Target, a bacterial DUF4440 domain-containing protein: MNNGKSEQELISLSNEKWRWMSECKIDSLNSLFHEKAVFVHMGATMSKEQELDVIRSGRIHYKDVDIQEVSVPFIGETTVILLSKIRLVAVVGGNEVTNPFVVTEVYVKQNDTWMLASLSFTRLLTP

Starting design, a 65-residue minibinder: MSAERRREILAEIRERFPDYYAAALAHARENGIDLSDPAQADEHWNSVIDAFQWDQELAALRRRQ

The binder met the target mainly through its third helix. Binder Trp54 lay among the target's Met42, Leu88, Ala90, Val92 and Phe101, a hydrophobic patch formed largely by strands. Around it, the target offered the backbone of Thr98 and the positive charges of Arg59 and Arg123. All structures and outcomes described here were computed, not measured.

## Step 1: Asp50Ile

With Asp50Ile in the binder, the complex was predicted to be less stable than with the starting design. Asp50, on the third helix, had rested against target Val97 and Thr98 and hydrogen-bonded to the Thr98 backbone. Isoleucine's side chain cannot make that bond, a likely reason for the loss, although the variant could not be placed reliably.

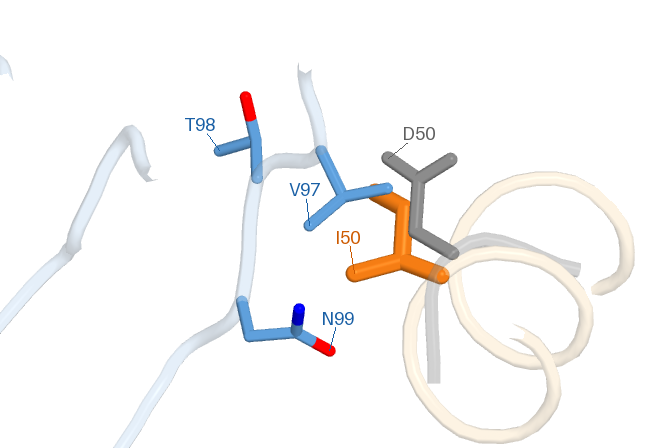
Asp50Ile overlaid on the earlier pose, with the old side chain gray, the new one orange, and target Val97, Thr98 and Asn99 blue. The close-ups each come from a single predicted structure, whose polar contacts are dashed; a bond that most other predictions lack is treated as absent in the text.

## Step 2: Glu57Gln

Glu57Gln was predicted to weaken binding. Glu57, further along the same helix, had touched target Val92 and Gly93. Glutamine keeps the shape but drops the negative charge, so charge may have mattered here. No dependable pose emerged to check this against.

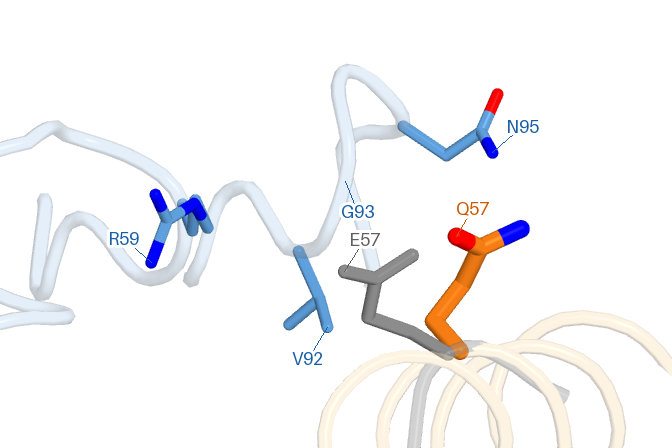
Glu57Gln beside target Arg59, Val92, Gly93 and Asn95.

## Step 3: Ala51Glu

The computed effect of Ala51Glu, judged against the running best, was a reduction in binding. The binder's small Ala51 had sat against target Arg123. A glutamate might seem a natural partner for arginine, but binder Asp55 already formed a salt bridge there. The variant's placement was uncertain, leaving crowding or repulsion between the acids as possibilities only.

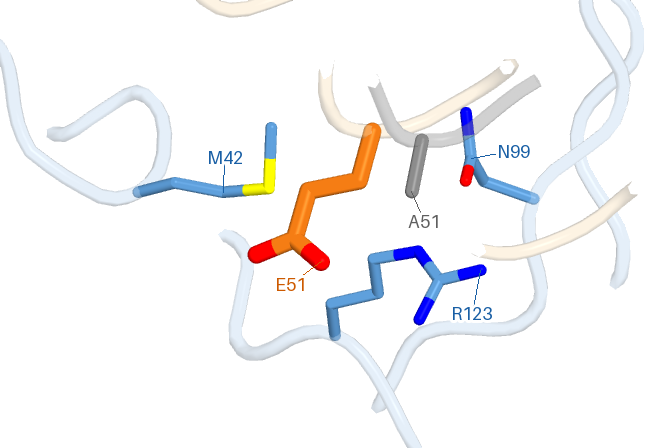
Ala51Glu with target Met42, Asn99 and Arg123.

## Step 4: Leu58Pro

With Leu58Pro installed, the design was predicted to be a far inferior binder, and its position on the target was unresolved. Leu58 had nestled against target His41 and Met42. Proline lacks both leucine's reach and the backbone amide hydrogen that a helix relies on, so it probably disturbed the main binding helix as well.

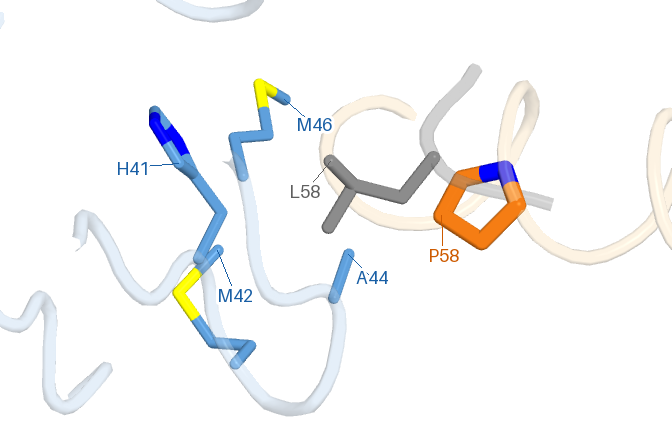
Leu58Pro overlaid on the earlier pose, near target His41, Met42, Ala44 and Met46.

## Step 5: Trp54His

In the Trp54His variant, the modelled interaction was greatly weakened. Tryptophan's broad ring system had covered the target's hydrophobic patch, and the smaller, more polar histidine presumably suited that surface poorly. No trustworthy pose was found, and the starting design remained the running best.

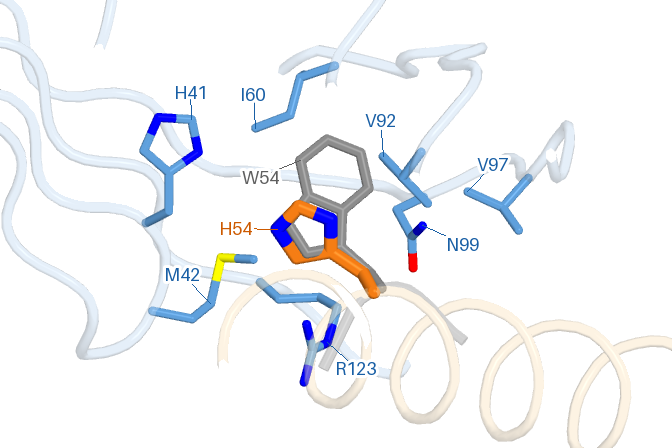
Trp54His overlaid on the earlier pose, among target His41, Met42, Ile60, Val92, Val97, Asn99 and Arg123.

## Step 6: Arg64Glu

Built from the running best, the Arg64Glu variant was predicted to be the stronger binder. Arg64, at the end of the third helix, had held a positive charge close to target Arg59. Glutamate formed a salt bridge with that arginine, and binder Glu57 now paired with it too. Turning repulsion into attraction likely explained the gain, and the change was carried forward.

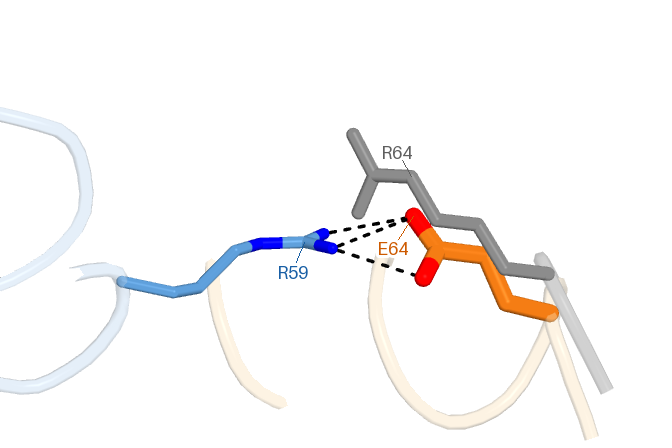
Arg64Glu next to target Arg59.

## Step 7: Trp54Phe

Once the binder acquired Trp54Phe, the complex was expected to be about as stable as before. Phenylalanine kept target Met42 and Val92 but gave up Ile60, Leu88, Ala90 and Phe101. Elsewhere, binder Met1 reached target Asn95, binder Leu61 met target Ile60, and binder Arg62 hydrogen-bonded to the backbone of target Gly43. These additions may have offset the smaller ring. The running best kept tryptophan.

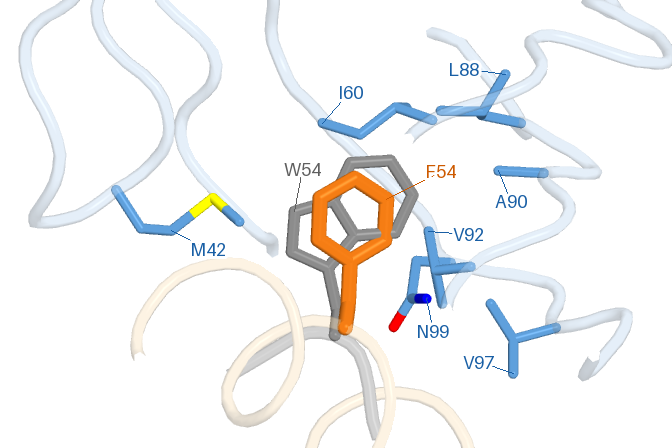
Trp54Phe among target Met42, Ile60, Leu88, Ala90, Val92, Val97 and Asn99.

## Step 8: His27Met

His27Met was predicted to leave binding essentially unchanged. His27, on the binder's second helix, had leaned on target Leu125 and hydrogen-bonded to its backbone. Methionine retained the packing without the bond, suggesting that nonpolar contact could serve about as well. The change was not kept.

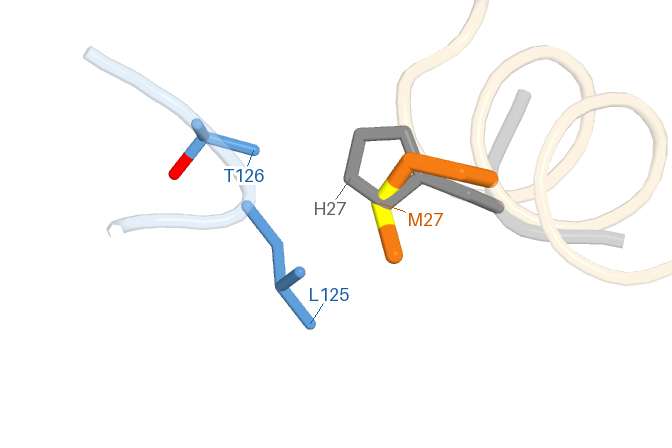
His27Met beside target Leu125 and Thr126.

## Step 9: Asp50Thr

Against the running best, the predicted effect of Asp50Thr was a large reduction in binding. Binder Asp50 had touched target Val97 and hydrogen-bonded to the Thr98 backbone, while its own backbone bonded to target Asn99. Threonine yielded no reliable pose. Its short, neutral hydroxyl group was probably a poor substitute for a carboxylate.

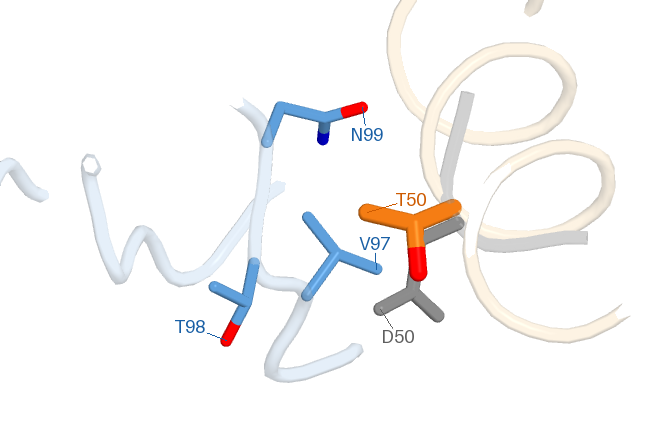
Asp50Thr overlaid on the earlier pose, with target Val97, Thr98 and Asn99.

## Step 10: Asp50Val

Carrying Asp50Val, the design was computed to be a much poorer binder, with no well-defined placement. Valine might have suited target Val97, but its side chain offered nothing to the Thr98 backbone. Like isoleucine and threonine, it is uncharged and branches at the beta carbon, so the effects of charge and shape could not be separated.

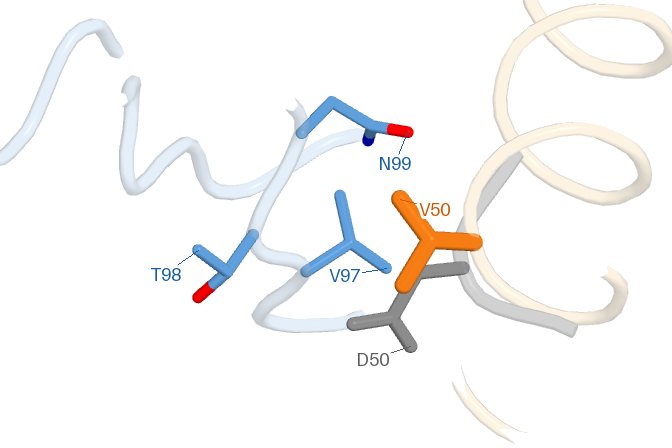
Asp50Val overlaid on the earlier pose, with target Val97, Thr98 and Asn99.

## Step 11: Leu61Ile

In the Leu61Ile variant, the predicted interaction was strengthened. Leu61, late in the third helix, had contacted target Val54 and Arg59. Isoleucine stayed against Arg59 and exchanged Val54 for target Met46. Since the two side chains are isomers, a better-fitting shape was the likely cause. The change joined Arg64Glu in the running best.

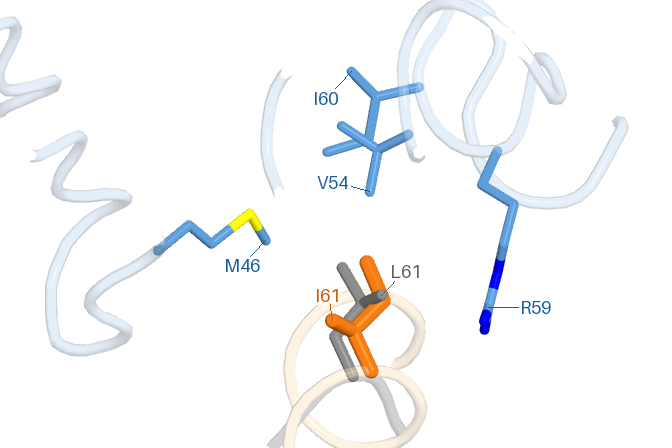
Leu61Ile among target Met46, Val54, Arg59 and Ile60.

## Step 12: Glu57Asp

The Glu57Asp variant, made from the new running best, was modelled as the weaker binder. The shorter acid lost the salt bridge to target Arg59, kept Val92, and picked up Gly93 and a hydrogen bond to Asn95. Binder Gln53 also met target Asn95, while binder Trp54 gained target Val97 but lost Met42, Ile60 and Ala90. Together with step 2, this suggested that position 57 needed both charge and reach.

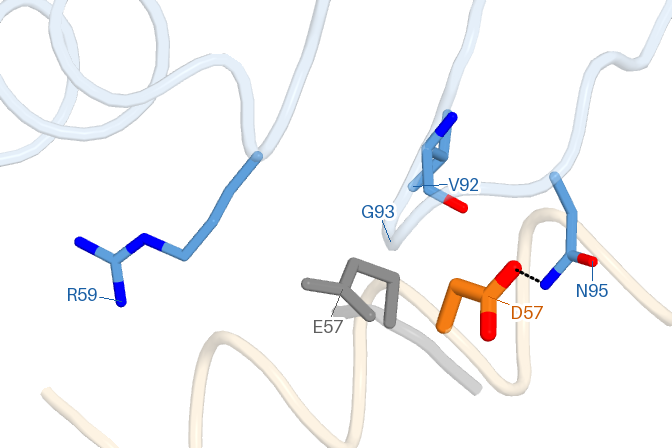
Glu57Asp beside target Arg59, Val92, Gly93 and Asn95.

## Step 13: Trp54Phe

When Trp54Phe was added to the binder now carrying Ile61, the predicted complex was about as stable as before. The ring's contacts again shrank to target Met42 and Val92, and binder Met1 again reached target Asn95. This time binder Arg62 left target Ala44, and binder Gln65 lost its hydrogen bond to target Gln50. The contacts did not explain why these losses cost so little. Tryptophan stayed.

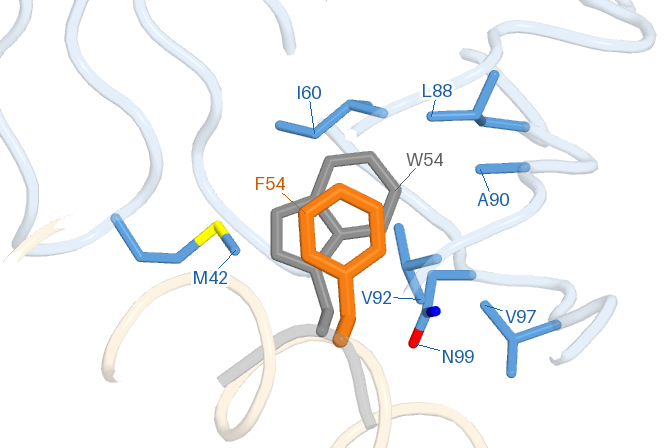
Trp54Phe with target Met42, Ile60, Leu88, Ala90, Val92, Val97 and Asn99.

## Step 14: His27Phe

His27Phe was predicted to leave binding much as it was. Phenylalanine lay against target Leu125 and Thr126 but lacked histidine's hydrogen bond to the Leu125 backbone. As with methionine, that bond appeared replaceable, and the running best was left alone.

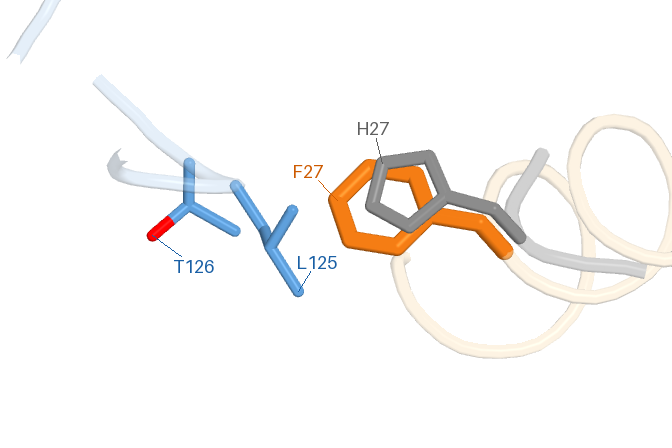
His27Phe beside target Leu125 and Thr126.

## Step 15: Gln53Val

The computed effect of Gln53Val, relative to the running best, was a large improvement. Gln53, on the third helix, had touched only target Val97, whereas valine fitted against Val92, Asn95 and Val97. New hydrogen bonds also linked binder Arg5 to target Asn95 and binder Gln65 to the backbone of target Thr45. A compact nonpolar group probably matched the target's valines better than a flexible amide had. The change was carried forward.

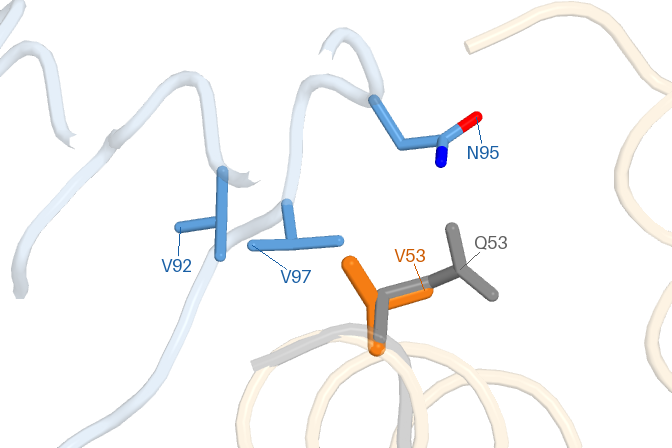
Gln53Val with target Val92, Asn95 and Val97.

## Step 16: Asp50Glu

With Asp50Glu installed, the design was predicted to be a far inferior binder. Glutamate preserved the contact with target Val97 and the hydrogen bond to the Thr98 backbone, and added packing against Thr98, while binder Trp54 lost target Ala90. The extra methylene may have nudged the helix, but these small differences did not account for so large a drop. Aspartate was retained.

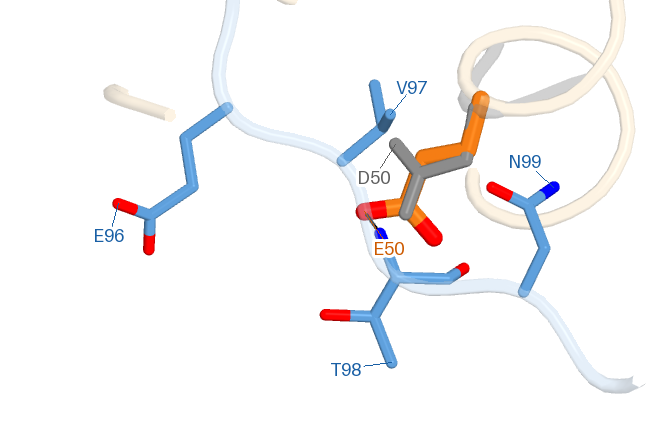
Asp50Glu beside target Glu96, Val97, Thr98 and Asn99.

## The best design and its lessons

The best design was Gln53Val + Leu61Ile + Arg64Glu. It was predicted to bind far better than the start, and its interface was modelled with confidence.

Its sequence: MSAERRREILAEIRERFPDYYAAALAHARENGIDLSDPAQADEHWNSVIDAFVWDQELAAIRREQ

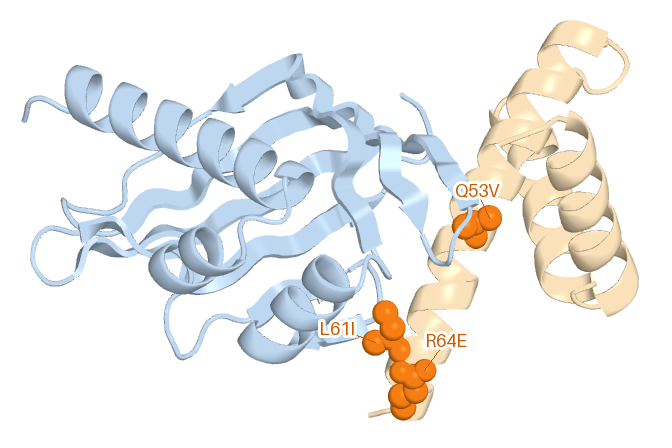
The whole complex, with the target pale blue, the binder pale orange, and the side chains of Gln53Val + Leu61Ile + Arg64Glu as orange spheres.

The predictions favored a binder helix with a nonpolar core: a large aromatic at 54 over target Met42 and Val92, a compact valine at 53 against target Val92 and Val97, leucine at 58 by target His41 and Met42, and isoleucine at 61 by target Met46. Tryptophan and phenylalanine served about equally at 54, while binder position 27 accepted histidine, methionine or phenylalanine.

Around that core, they favored well-placed acids on the binder: aspartate at 50 for the backbone of target Thr98, and glutamates at 57 and 64 for target Arg59. Binder Asp55 paired with target Arg123, though it was never varied. They disfavored every replacement tried at binder position 50, glutamate in place of the small Ala51, histidine at 54, a neutral or shorter side chain at 57, proline at 58, and a positive charge facing target Arg59.